# Nanobody changes at the helix and strand edge of CopZ

The nanobody covered one flank of CopZ, a copper chaperone from the Terrabacteria group, where a helix with polar surface residues ran alongside an exposed β-strand edge and a pair of aspartates.

Target sequence: MENAVIHVNGMSCQHCVNAVTNAVGALSGVSDVKVDLKAKTATVDFDKDKVTLDKIKAAIEDQGYDVV

Starting nanobody: QVQLVESGGGLVQAGGSLRLACIASGREARIFNMAWFRQAPGKEREFVAAIIFIDGTIYYGESVKGRFTISRDNAKNTVYLQMNRLKPEDTAVYFCAAGASFSRYVREEEKYNFWGQGTQVTVSS

Co-folded model of the target and the binder:
Amino acid sequence: MENAVIHVNGMSCQHCVNAVTNAVGALSGVSDVKVDLKAKTATVDFDKDKVTLDKIKAAIEDQGYDVV
Amino acid sequence: QVQLVESGGGLVQAGGSLRLACIASGREARIFNMAWFRQAPGKEREFVAAIIFIDGTIYYGESVKGRFTISRDNAKNTVYLQMNRLKPEDTAVYFCAAGASFSRYVREEEKYNFWGQGTQVTVSS
């Protein structure tokens, strides 16, 4: 089980938090998603044998946010 | 703010059934997980069952697996706990809990932001 802190620009409200949480949480292999609006981060627990960090980042970008 | 209200508790004979409901109201935060916990007098609070809203995945505590069924009414913000083949050991206050963050660590109480007041279930021998 891996943990990653992903910096995400463009999040401004609770709707953004919910969209990122839903998109990342729906990926197979993701076990925990914490989105922090103030820090502009998404902290994710995931199984590297089921999902890659690049796929998680792509899911966030597909919601319209920039991953730094 | 989310408010959770449990209903359906009561007194039932061993071998009987009860159906608990938990109604979530308020719309300030989206709920990603809901669960039932229970606490018997003098014991620590125990995980009973959970449902993940994103994909419908369900988890049960080992002591209730095969006897209890958690379900969700998508048209209403309501989860149910069907309790069959009740035993005196099931006697407890049953609490509904809801999480505003997604987690598959469903047995950890700190993953739940909102808690109901609890409903008493008493199973007589």

All structures and binding effects described here were predicted, not measured. Numbering is sequential along each chain and follows no antibody scheme; residues belong to the nanobody unless assigned to CopZ or the target.

At the start, CDR3 paired with the strand edge through the backbones of F102 and R104, while S103, Y105 and K111 met the aspartates. R30 and F32 in CDR1 and I54 in CDR2 lay against the helix. Each candidate was built from, and compared with, the best so far, the working design.

## S101D and F102G

With S101D and F102G, predicted affinity decreased sharply. S101 had only grazed target V33, but F102 had rested against target G25 and V30 through V33. No reliable pose emerged, perhaps because glycine removed the ring and loosened the loop, or because the new aspartate faced an acidic surface.

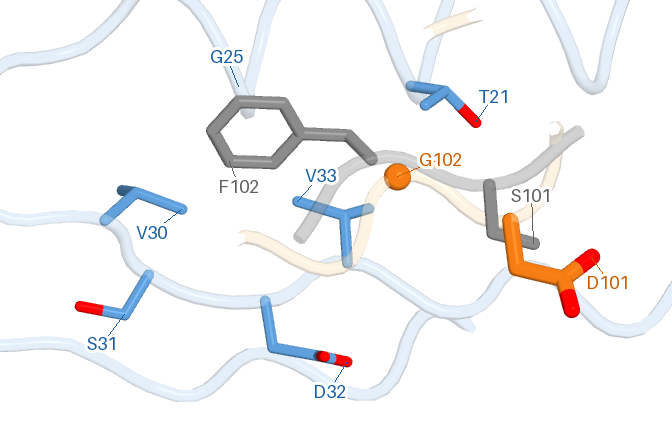
F102G and S101D overlaid on the earlier pose near target G25 and V30–V33, with old side chains gray, new ones orange and target residues blue. Only one of the repeated predictions is pictured each time, with dashes for its possible hydrogen bonds; the text goes by what most predictions agree on, which may be fewer bonds.

## S103Q and K111S

The candidate carrying S103Q and K111S ranked far lower and could not be placed confidently. Both original residues had engaged target D32, S103 by a hydrogen bond and K111 by a salt bridge. Glutamine may have been too long, and serine offered no charge.

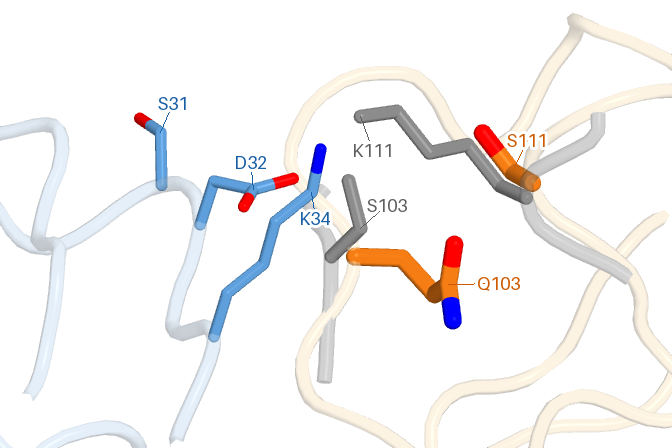
S103Q and K111S overlaid on the earlier pose near target S31, D32 and K34.

## F102H and Y105F

F102H with Y105F was strongly disfavored by the calculation, leaving the pose uncertain. Both rings stayed aromatic, but histidine was more polar, and phenylalanine lacked the hydroxyl for Y105's hydrogen bond to target D45. Either could have mattered.

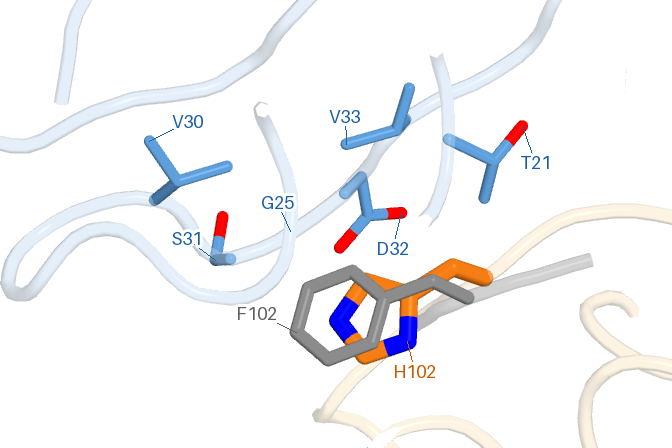
F102H beside target G25 and V30–V33.

## E28H and Y105I

Combining E28H and Y105I lowered predicted affinity. CDR1 position 28 skimmed target Q14 either way, whereas I105 lost the bond to target D45 and scarcely reached target S31 and D32. Neighboring contacts also rearranged, but the lost polar reach seemed the likelier cause.

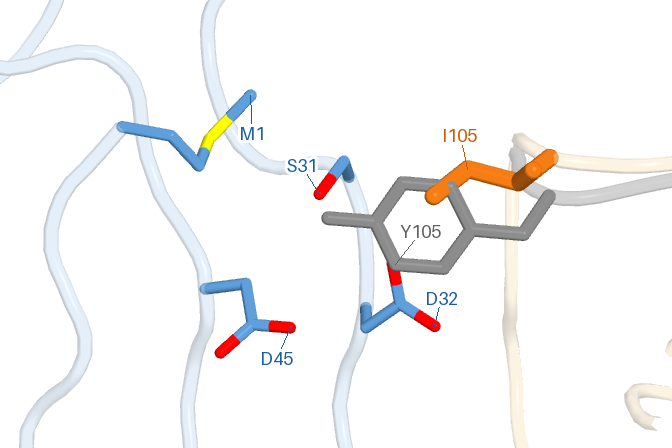
Y105I beside target S31, D32 and D45.

## R30T and F102R

R30T and F102R together were predicted to be highly deleterious, with no dependable pose. R30 had lain against target N18 and hydrogen-bonded to target N22. Threonine shortened that reach, while arginine at 102 probably suited the phenyl ring's site poorly.

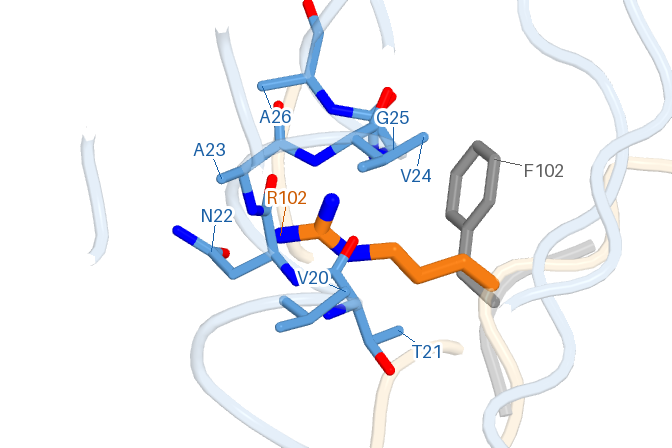
F102R overlaid on the earlier pose beside target V20–A26.

## R30Q and Y105R

With R30Q and Y105R, predicted affinity increased, and both entered the working design. Where tyrosine had offered packing and a hydrogen bond, R105 formed salt bridges with target D32 and D45. Q30 exchanged the bond to target N22 for one to target N18 and also contacted target Q14. Charge complementarity was a plausible explanation, although neither change was tested alone.

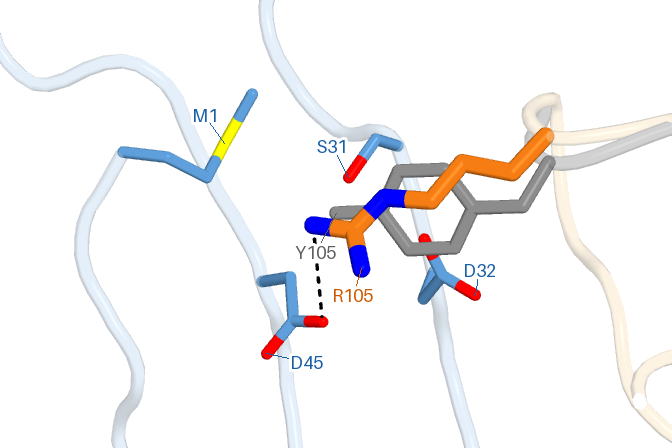
Y105R beside target S31, D32 and D45.

## I54Q and F102I

The I54Q and F102I candidate was predicted to bind much worse. I102 kept the backbone bond to target V33 but packed only against target T21, while Q54 traded target N22 and G25 for target A26. Backbone pairing apparently could not compensate for the lost packing.

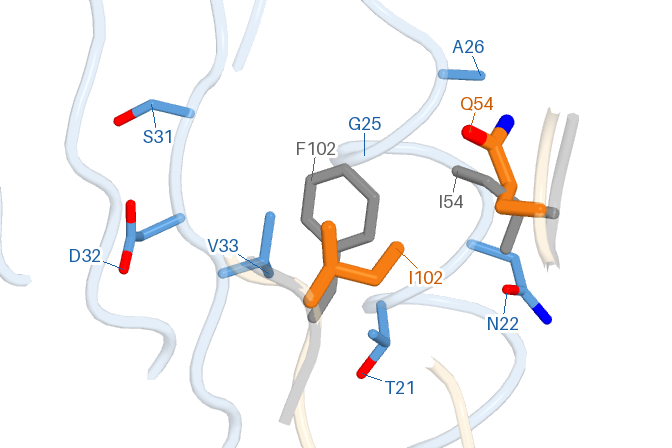
F102I and I54Q near target T21, G25, A26 and V33.

## I54W and R104Y

I54W with R104Y ranked far lower and gave no trustworthy pose. Tryptophan may have crowded target N22 and G25, where isoleucine had fitted. R104 had bonded to target S31 through its backbone, so the contacts did not explain any cost of tyrosine.

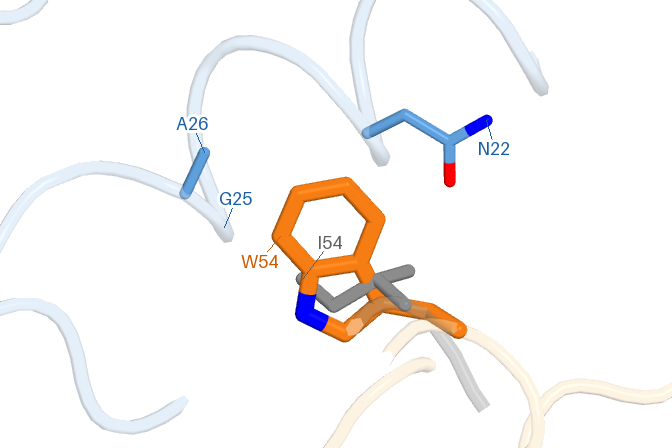
I54W beside target N22, G25 and A26.

## F32I and R104Y

The calculation strongly disfavored F32I with R104Y, and the pose was unresolved. F32 had covered target N18 and T21, which a branched side chain might do less well than a flat ring. R104Y, shared with the previous candidate, could also have been responsible.

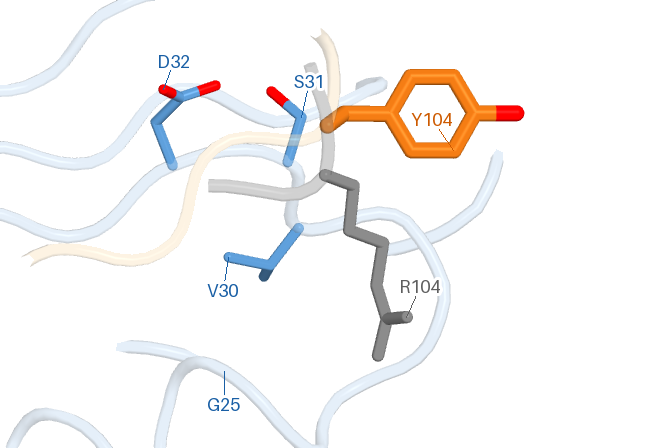
R104Y overlaid on the earlier pose near target V30, S31 and D32.

## S103D and R104K

Predicted affinity fell steeply with S103D and R104K, and no convincing complex formed. Lysine preserved the charge at 104, but aspartate replaced a hydrogen-bond donor to target D32 with a like charge, suggesting repulsion.

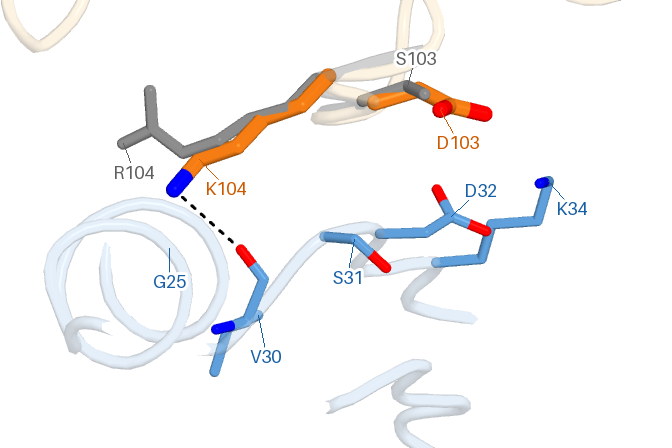
R104K and S103D near target S31, D32 and K34.

## A29P and Q30S

A29P with Q30S ranked higher, and both were carried forward. A29 had made no steady contact, whereas P29 brushed target Q14. S30 retained a hydrogen bond to target N18 and added one to target Q14, against which E28 now also settled. Proline may have stiffened CDR1 while the short serine let it approach the helix, but their contributions were not separated.

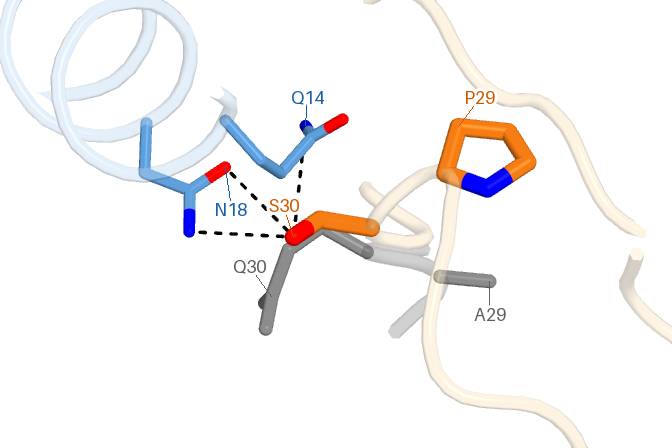
Q30S and A29P beside target Q14 and N18.

## S30T and R105Y

S30T and R105Y were predicted to be strongly deleterious. The pose shifted, T30 touched target N18 without serine's hydrogen bonds, and Y105 leaned on target D32 without arginine's salt bridges. Losing polar anchors on both helix and sheet probably accounted for the decline.

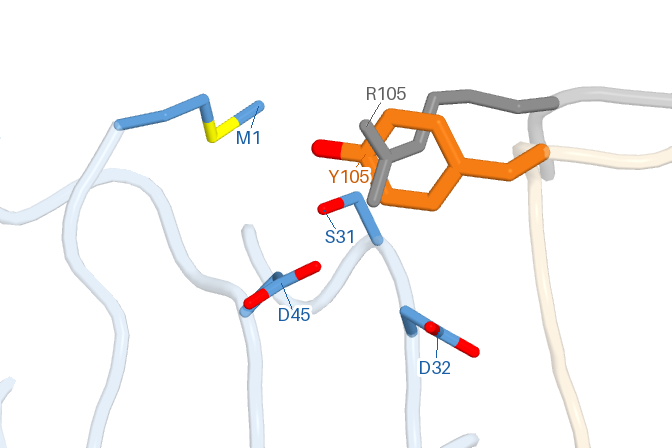
R105Y beside target S31, D32 and D45.

## F32L and S103E

The candidate with F32L and S103E was predicted to bind far worse and lacked a reliable pose. Leucine removed the ring from target N18 and T21, and glutamate introduced an acid where serine had bonded to target D32. Every replacement at 103 was larger and lacked serine's hydroxyl, though each came with another change.

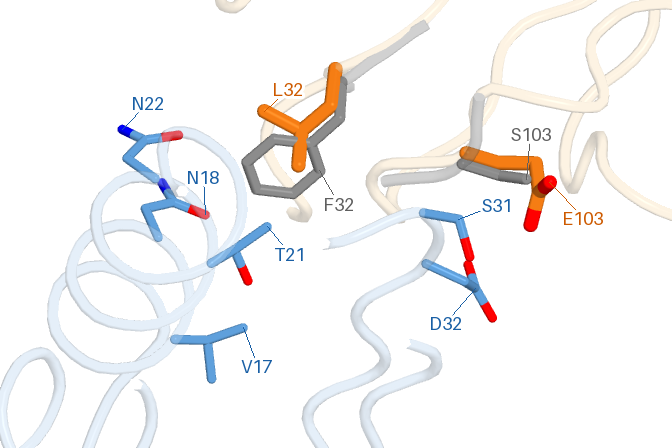
F32L and S103E near target N18, T21 and D32.

## F102Y and R104K

F102Y with R104K was disfavored by the calculation. Both residues preserved their packing and their backbone bonds, to target V33 and S31 respectively, so the contacts left this result unexplained.

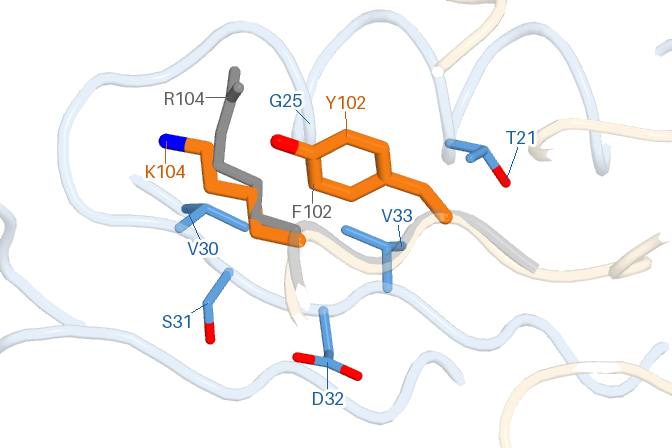
F102Y and R104K near target G25 and V30–V33.

## S30Y and K111R

Predicted affinity decreased with S30Y and K111R. R111 maintained the salt bridge to target D32. Y30 lay against target Q14 and N18 but hydrogen-bonded to target H15 instead, perhaps a poor exchange for serine's bonds.

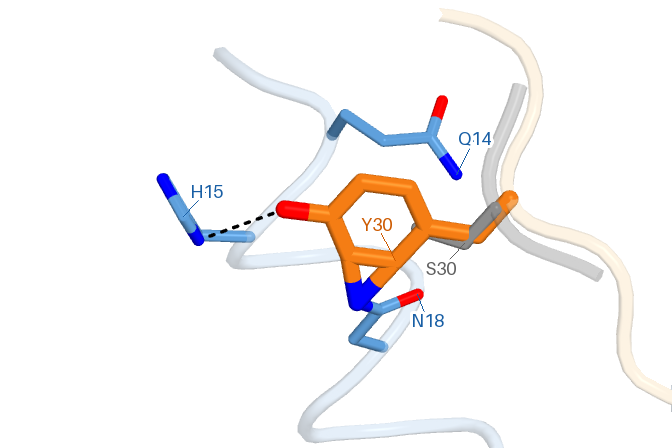
S30Y beside target Q14, H15 and N18.

## F32S and F102G

F32S plus F102G ranked far lower, without a credible pose. Removing the rings that had covered target N18 and T21 and the strand edge presumably left too little surface for packing.

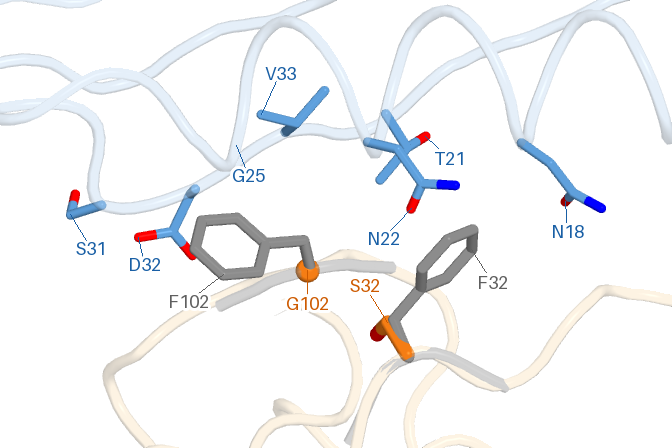
F102G and F32S overlaid on the earlier pose near target N18, T21, G25 and V33.

## S30K and F32W

The S30K and F32W candidate was predicted to bind worse. W32 extended its packing to target N22, but K30 lost the hydrogen bonds to target Q14 and N18. E28, I54 and S101 also lost contact with target Q14, T21 and K34, respectively, suggesting that the added bulk disturbed the fit.

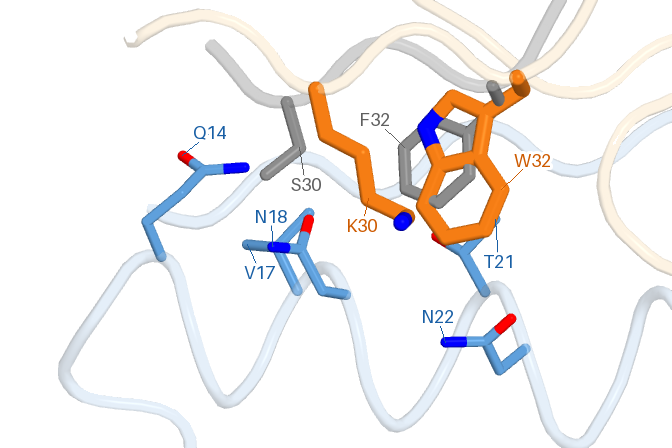
F32W and S30K near target Q14, N18, T21 and N22.

## A29P, R30S and Y105R together

The best design carried A29P, R30S (by way of glutamine) and Y105R, and ranked far higher than the start, with a confidently predicted interface.

Final nanobody: QVQLVESGGGLVQAGGSLRLACIASGREPSIFNMAWFRQAPGKEREFVAAIIFIDGTIYYGESVKGRFTISRDNAKNTVYLQMNRLKPEDTAVYFCAAGASFSRRVREEEKYNFWGQGTQVTVSS

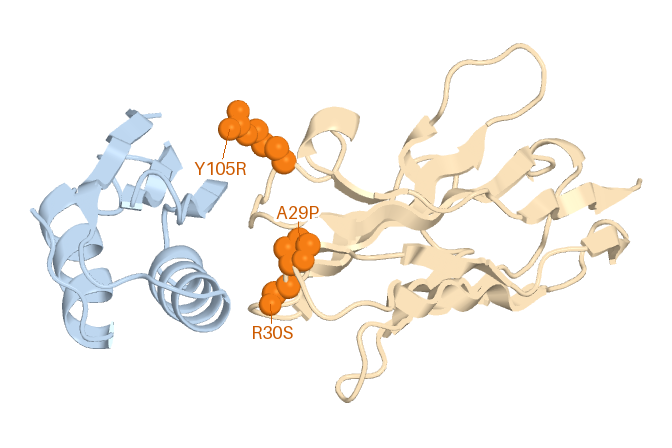
The whole final complex, with CopZ pale blue, the nanobody pale orange and side chains that differ from the start as orange spheres.

## What the predictions favored against CopZ

Because changes came in pairs, preferences at single positions remained inferences. Along the strand edge, the predictions favored backbone pairing from binder positions 102 and 104 to target V33 and S31, with phenylalanine at 102 spanning helix and strand and arginine retained at 104. Target D32 and D45 were best matched by positive charge at 105 and 111 and a small hydroxyl at 103.

On the helix, they favored proline at 29, a short hydrogen-bonding serine at 30 facing target Q14 and N18, and hydrophobic packing from F32 and I54. The combinations to avoid, by these predictions, were those that replaced either phenylalanine, put acids near target D32, removed the salt bridges, or added bulk at 30 or 54.